# Designing a nanobody against a Cytophagales response regulator

The target is a response regulator from Cytophagales, possibly a single domain of it.

Target sequence: MMKKVECILLVDDDEATNYLNELMITELDLTEHLLQARNGKMALDLLQEHARQHQRLPNLILIDINMPVMDGFAFINAYRQLNLHSNPSLIAVLTTSPNASDMERVRNIGINDYIVKPLTEQILLKLLEKL

Starting nanobody, numbered sequentially along the chain: EVQLQASGGGLVQPGGSLRLSCAASGIILDEYWMSWYRQAPGKQREVVATITTEGIKAYQDSVEGRFTISRDMAKNTVYLQMNSLKPEDTAVYFCNAFLGFRGGEEYWGQGTQVTVSS

Co-folded model of the target and the binder:
Amino acid sequence: MMKKVECILLVDDDEATNYLNELMITELDLTEHLLQARNGKMALDLLQEHARQHQRLPNLILIDINMPVMDGFAFINAYRQLNLHSNPSLIAVLTTSPNASDMERVRNIGINDYIVKPLTEQILLKLLEKL
Amino acid sequence: EVQLQASGGGLVQPGGSLRLSCAASGIILDEYWMSWYRQAPGKQREVVATITTEGIKAYQDSVEGRFTISRDMAKNTVYLQMNSLKPEDTAVYFCNAFLGFRGGEEYWGQGTQVTVSS
């Protein structure tokens, strides 16, 4: 039986990437609720509104590290400072081009899931096993 | 007890090659992010290359295409193959093992000197 989580948040400025990831998650029936944002600011606003209205907060956040407006590092820092729920999200960082300095930044903020795009079914299922 | 033993440094001419080795005991390599760091005189220690638990490799921009990180699970050893060496690669190189789960685990090896000079 495939594990199904209550909420996943996708944060990526690329519409095509968001669409393909949504299709995969929906076809595999992996979550009750799927949230999407096209930058870190939108994602942060969305999560604050959900918390205020006592709506579901994500078990898994999939976030592109390189985005305009608010990059993935800035989002992660801001989100954690808000401390919106007691059971923190699993955060996985996505990139098209891995770089050692970015990996070091990711590990220093306590994230162990660093993924080279594209997101695949195999990678996603492995992440869900950690929940 | 965890130990990381780095070796393979030396003096080499510009354009030459070296292979660094980091023999690990007390850990299983694919359970940790394994990295090579370097520290040149008067500079801060900087990350050079990392291989994740899943085997994703990443490099500092200045060494991309010249250096290759790898691991041999049978020998429990991480390598840094350094090709086309330049004087600015001169530094003490350190092996690092990192796991950020549940309070974090980090281990450092002793350094091995790499000197690139005519």

All structures and binding outcomes here are computed predictions, not measurements.

## Design 1

What happens when the binder changes serine 35 to glycine in CDR1 and phenylalanine 98 to leucine in CDR3?

Result: The pair is predicted to be severely damaging. In the starting design, our baseline, Phe98 rests against target Arg107, while Ser35 only grazes it. The variant has no reliable pose. Losing an aromatic face beside arginine may matter, but the two substitutions cannot be separated.

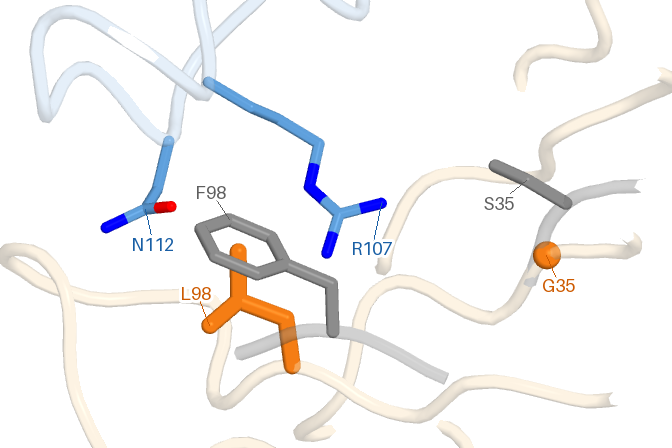
Serine 35 to glycine and phenylalanine 98 to leucine near target Arg107 and Asn112, with old side chains gray, new ones orange and target residues blue. Each close-up shows one of several predicted models, with close polar atoms joined by dashes; the text follows the consensus of the predictions, so the two can differ.

## Design 2

How does the binder fare with tryptophan 33 to tyrosine in CDR1 and glycine 100 to proline in CDR3?

Result: These substitutions are predicted to be tolerated, with no gain, so the baseline stays. Trp33 lies against target Met103, Val106, Arg107, Asn112 and Tyr114. The smaller tyrosine keeps Met103 and hydrogen-bonds to the Tyr114 backbone, while Pro100 loses glycine's backbone hydrogen bond to Asn112.

The pose shifts: binder Glu54 gives up its salt bridge to target Lys126, and binder Phe101 reaches Ile123 and Lys126. Gains and losses may cancel.

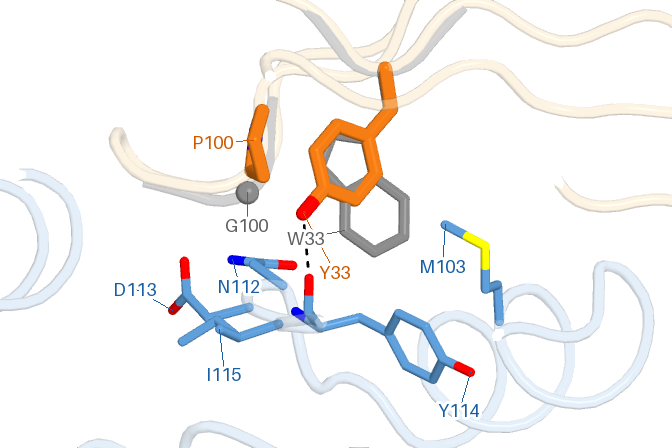
Tryptophan 33 to tyrosine and glycine 100 to proline near target Met103, Asn112 and Tyr114, with the old binder laid onto the new pose.

## Design 3

What follows from alanine 58 to tryptophan in CDR2?

Result: This design is expected to be a far weaker binder. Alanine's methyl group sits against target Pro98, Asn99 and Met103, where a loop enters a helix. With tryptophan, no dependable complex emerges, suggesting that its large ring does not fit.

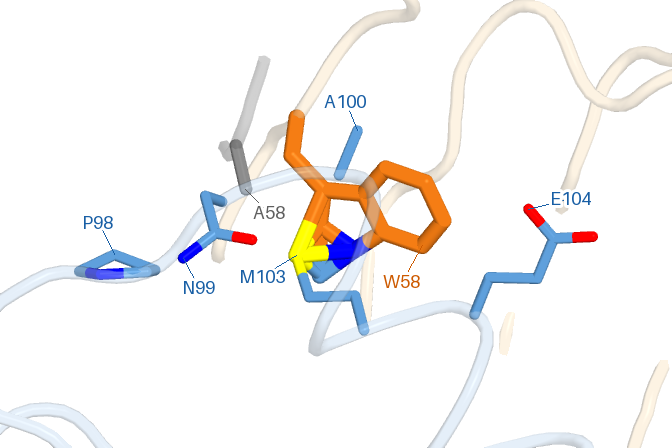
Alanine 58 to tryptophan beside target Pro98, Asn99 and Met103.

## Design 4

What about alanine 58 to valine, together with phenylalanine 98 to leucine?

Result: It is a much poorer predicted binder, with no settled pose. Branched valine may crowd target Pro98 and Met103, while leucine removes the ring beside Arg107. Either could be responsible.

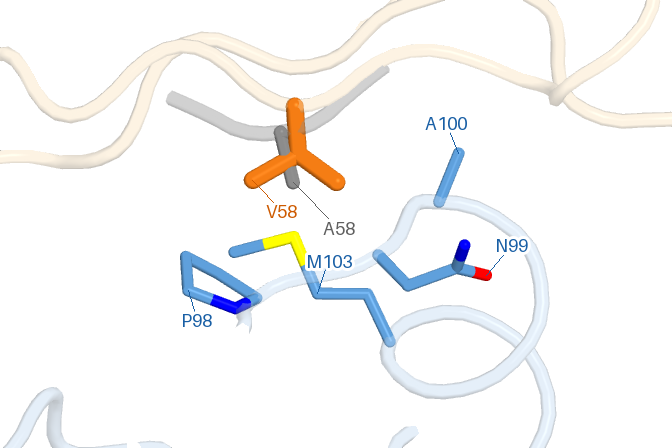
Alanine 58 to valine beside target Pro98, Asn99 and Met103.

## Design 5

What does tyrosine 59 to glycine do in CDR2?

Result: The substitution is predicted to be advantageous, and this design becomes the baseline. Both residues make a backbone-to-backbone hydrogen bond with target Ala100, which needs no side chain. Binder Thr52 loses contact with Met103. The contacts do not explain the gain, though glycine's flexibility might help the backbone settle.

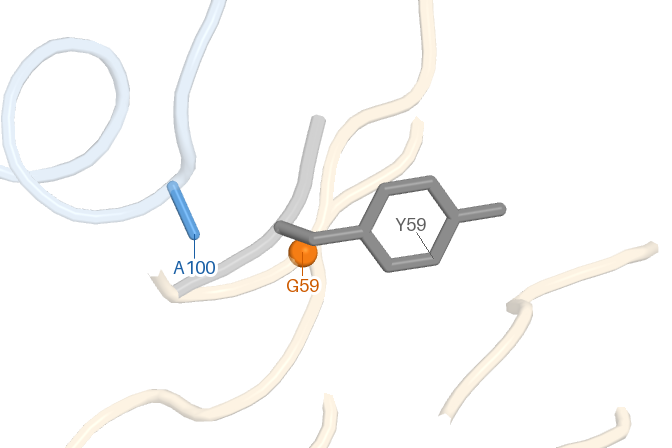
Tyrosine 59 to glycine beside target Ala100.

## Design 6

How do alanine 58 to serine and, in CDR3, phenylalanine 101 to serine affect the binder?

Result: A far weaker binder is expected, and it cannot be placed with confidence. Phe101 only brushes target Asn112, whereas Ala58 nestles against Pro98, Asn99 and Met103. A hydroxyl in that close, partly nonpolar space is the likelier problem, although neither change is isolated.

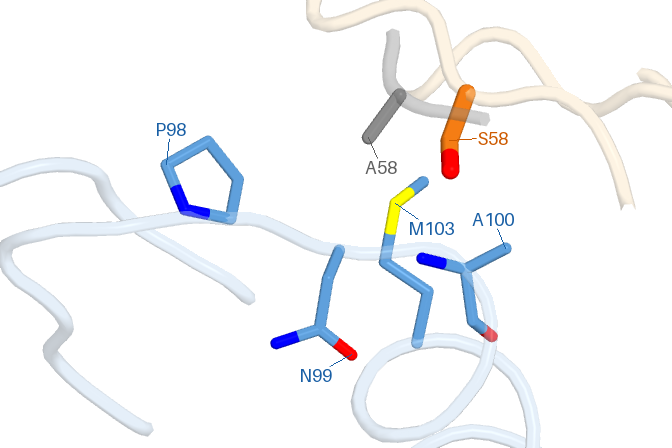
Alanine 58 to serine beside target Pro98, Asn99 and Met103.

## Design 7

What happens when glycine 100 to proline accompanies phenylalanine 101 to serine?

Result: This is a better predicted binder and the new baseline. Pro100 keeps the backbone hydrogen bond to target Asn112 and adds side-chain contact with it. Binder Ser101, like the phenylalanine, hardly meets Asn112. Proline may stiffen CDR3, and serine removes a little-used hydrophobic ring, but the credit belongs to the pair. The outcome also strengthens suspicion of Ser58 in Design 6.

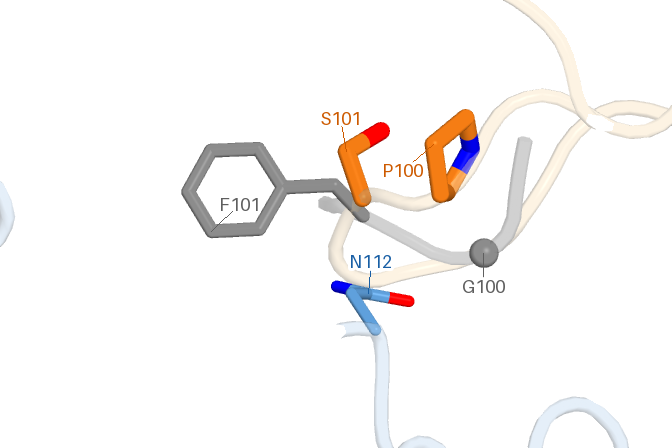
Glycine 100 to proline and phenylalanine 101 to serine near target Asn112, with the old binder laid onto the new pose.

## Design 8

What is the effect of tryptophan 33 to tyrosine with glutamate 54 to aspartate in CDR2?

Result: Together they are predicted to be damaging. Tyr33 hydrogen-bonds to the backbones of target Asn112 and Tyr114, but lacks tryptophan's broad contact with those residues, Met103 and Arg107. Asp54 keeps the negative charge yet loses the salt bridge to Lys126, probably because it is shorter. Either loss could outweigh the new bonds.

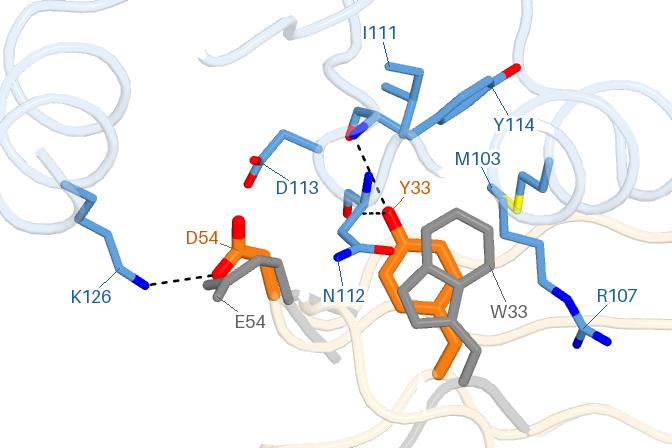
Tryptophan 33 to tyrosine and glutamate 54 to aspartate near target Met103, Arg107, Asn112, Tyr114 and Lys126.

## Design 9

How does CDR2 respond to threonine 50 to valine and glutamate 54 to arginine?

Result: The design is expected to be a weaker binder. In the baseline, Thr50 contacts target Met103 and Glu54 pairs with Lys126. The variant takes a different pose, with Val50 against target Leu23 and Arg54 against Glu27, hydrogen-bonding to its backbone. A positive charge facing Lys126 may disfavor the original arrangement, though valine could contribute.

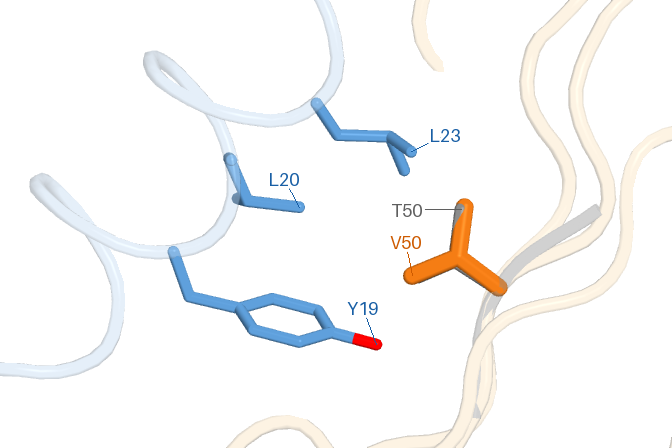
Threonine 50 to valine near target Tyr19, Leu20 and Leu23, with the old binder laid onto the new pose.

## Design 10

What does proline 100 to leucine do?

Result: Leucine is predicted to be tolerated but no better, so proline stays. The backbone hydrogen bond to target Asn112 disappears, while leucine lies against both Gly110 and Asn112. The extra contact with this loop may compensate.

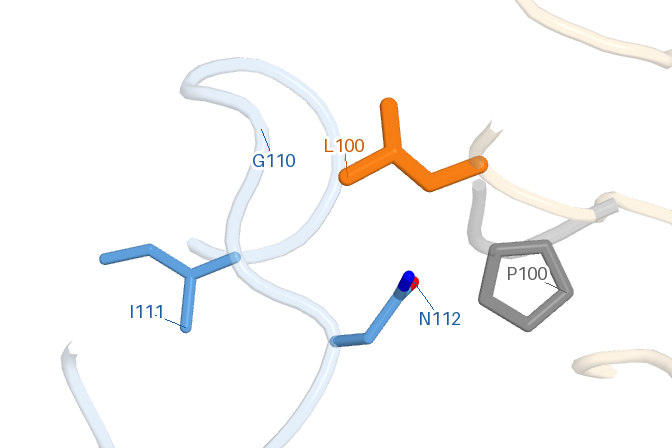
Proline 100 to leucine beside target Gly110, Ile111 and Asn112.

## Design 11

What comes of lysine 57 to threonine in CDR2?

Result: Predicted binding is about the same, and the baseline keeps lysine. Both residues only skim target Pro98 and Met103, so this position's charge and length seem to matter little. Binder Thr52 regains contact with Met103 without evident benefit.

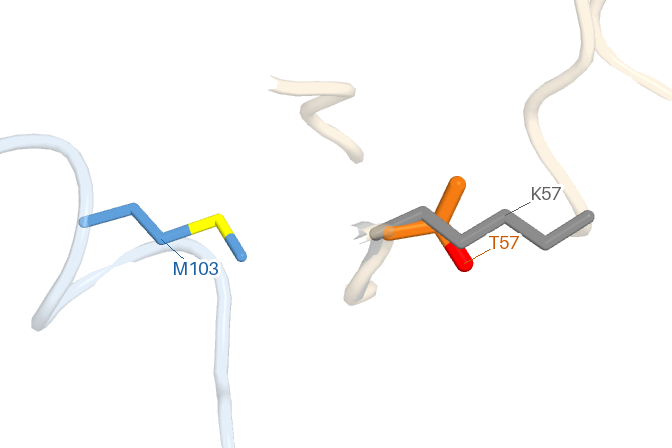
Lysine 57 to threonine near target Met103.

## Design 12

What if tryptophan 33 to tyrosine is combined with glycine 59 to tyrosine?

Result: The combination is a poorer predicted binder. Tyr33 trades tryptophan's wide footprint for a hydrogen bond to the target Asn112 backbone. Tyr59 keeps the backbone bond to target Ala100, but binder Gln60 loses its hydrogen bond to target Ser101, and binder Ile56 leaves Tyr114. Since this reverses the favorable change of Design 5, Tyr33 cannot take all the blame.

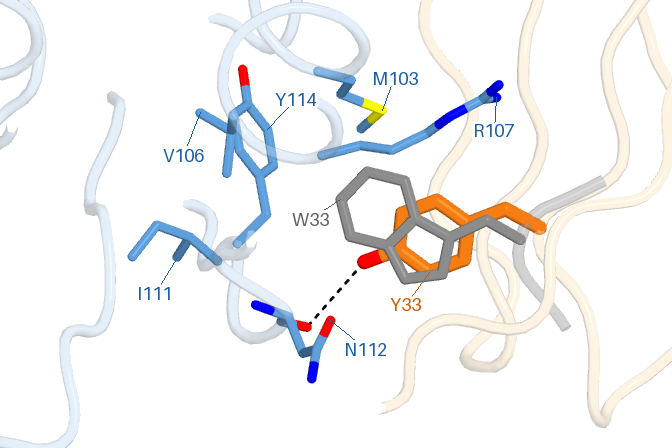
Tryptophan 33 to tyrosine among target Met103, Arg107, Asn112 and Tyr114.

## Design 13

How does the binder take alanine 58 to glutamate and glycine 59 to serine?

Result: The pair is predicted to be highly damaging, leaving no trustworthy pose. Glutamate brings length and charge to the tight spot by target Pro98, Asn99 and Met103. Serine could in principle keep the backbone bond to Ala100, as tyrosine does, so Glu58 is the more plausible cause.

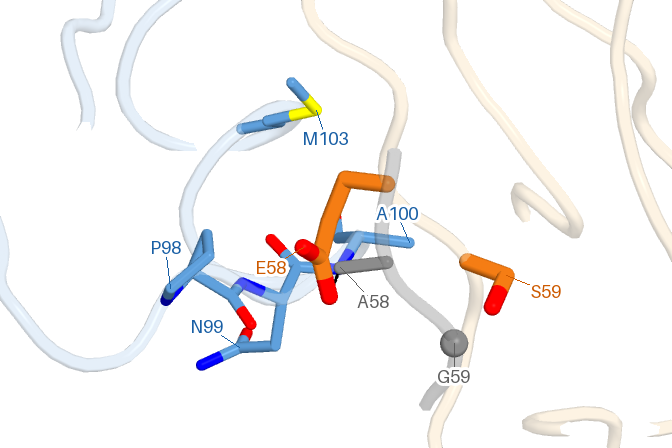
Alanine 58 to glutamate and glycine 59 to serine beside target Pro98, Asn99, Ala100 and Met103.

## Design 14

What happens with asparagine 96 to valine in CDR3?

Result: Valine is predicted to be tolerated, with no improvement, and is not carried forward. It cannot make asparagine's hydrogen bond to target Arg107, and the salt bridge from binder Glu106 to that arginine also goes. These polar contacts appear dispensable, perhaps because water can replace them.

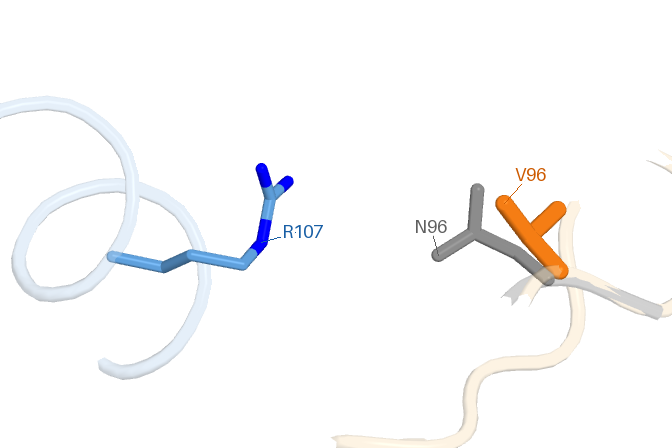
Asparagine 96 to valine near target Arg107.

## Design 15

Where do glutamate 54 to glycine and alanine 58 to leucine lead?

Result: This is expected to be a much weaker binder, and its placement is uncertain. Glycine removes the charge that pairs with target Lys126, while leucine adds bulk facing Pro98 and Met103. Crowding would fit the other position 58 results, but both substitutions may contribute.

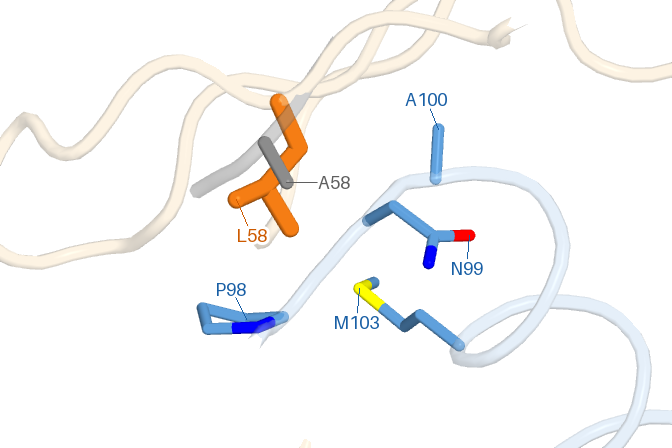
Alanine 58 to leucine beside target Pro98, Asn99 and Met103.

## Design 16

What do serine 35 to asparagine and serine 101 to glycine do to the binder?

Result: They make a poorer predicted binder. Asn35, like serine, scarcely reaches target Arg107. Gly101 gains a backbone hydrogen bond to Asn112, but binder Ile56 and Ala58 both lose contact with Met103. That lost nonpolar contact may outweigh the new bond, though which substitution causes it is unclear.

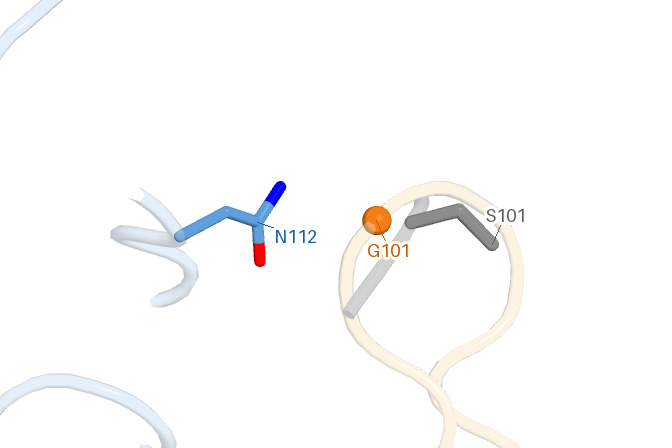
Serine 101 to glycine beside target Asn112.

## Design 17

What is the effect of isoleucine 56 to valine and alanine 58 to glycine, both in CDR2?

Result: The design is expected to be a stronger binder and becomes the baseline. Val56 retains isoleucine's contacts with target Tyr114 and Val116 and exchanges Met103 for Pro98. Gly58 only lightly meets the residues that alanine rests against. Elsewhere, binder Thr52 gains contact with Tyr114, and Pro100 with Arg107. Smaller side chains may let the binder seat more comfortably, although neither substitution is tested alone.

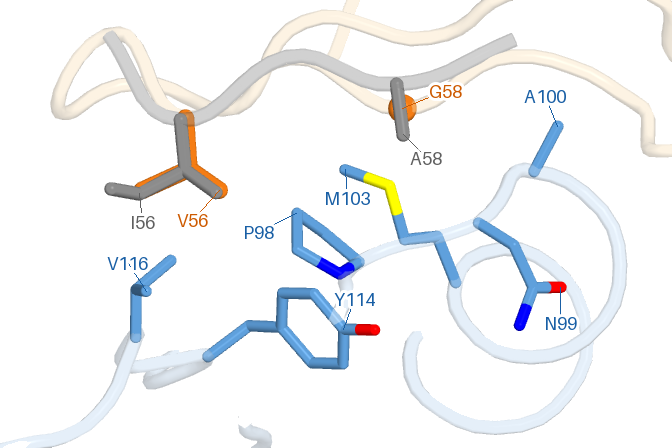
Isoleucine 56 to valine and alanine 58 to glycine near target Pro98, Met103, Tyr114 and Val116.

## What this target wants from a binder

Design 17 is the best overall, a far better predicted binder than the start, with a confidently modeled interface. It carries forward Val56, Gly58, Gly59, Pro100 and Ser101.

Final sequence: EVQLQASGGGLVQPGGSLRLSCAASGIILDEYWMSWYRQAPGKQREVVATITTEGVKGGQDSVEGRFTISRDMAKNTVYLQMNSLKPEDTAVYFCNAFLPSRGGEEYWGQGTQVTVSS

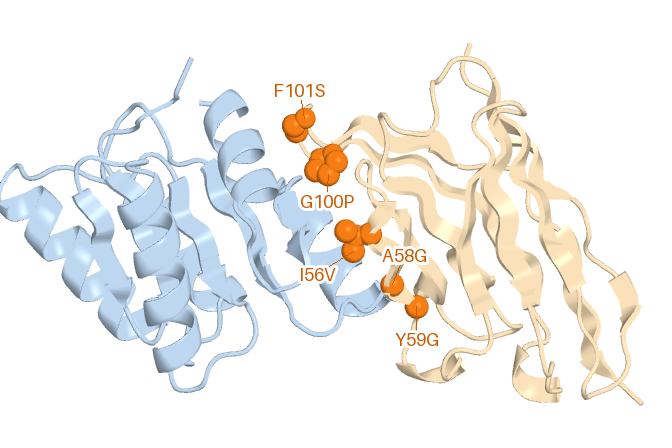
The whole final complex, with the target pale blue, the binder pale orange and side chains that differ from the start shown as orange spheres.

The predictions favor a binder that covers the target helix bearing Met103 and Arg107, the adjoining loops, and the strand bearing Tyr114 and Val116. Binder Trp33 spans helix and strand with its broad ring, and no design with tyrosine there improves. Phe98 supplies an aromatic face for Arg107, and Glu54 a long acidic side chain for Lys126. All three look worth keeping, though none is changed alone. Binder Tyr37 and Val47 also meet the helix, but are never varied.

In CDR2, small side chains are favored: a compact hydrophobic residue at 56, glycine or alanine at 58, and glycine at 59, whose backbone bonds to target Ala100. In CDR3, the favored pairing is proline or leucine at 100, against the Asn112 loop, with serine at 101. Positions 57 and 96 each tolerate the one change tried.

Above all, the predictions argue against anything larger than alanine at binder position 58. They also discourage giving up nonpolar contact around target Met103 merely to add a hydrogen bond.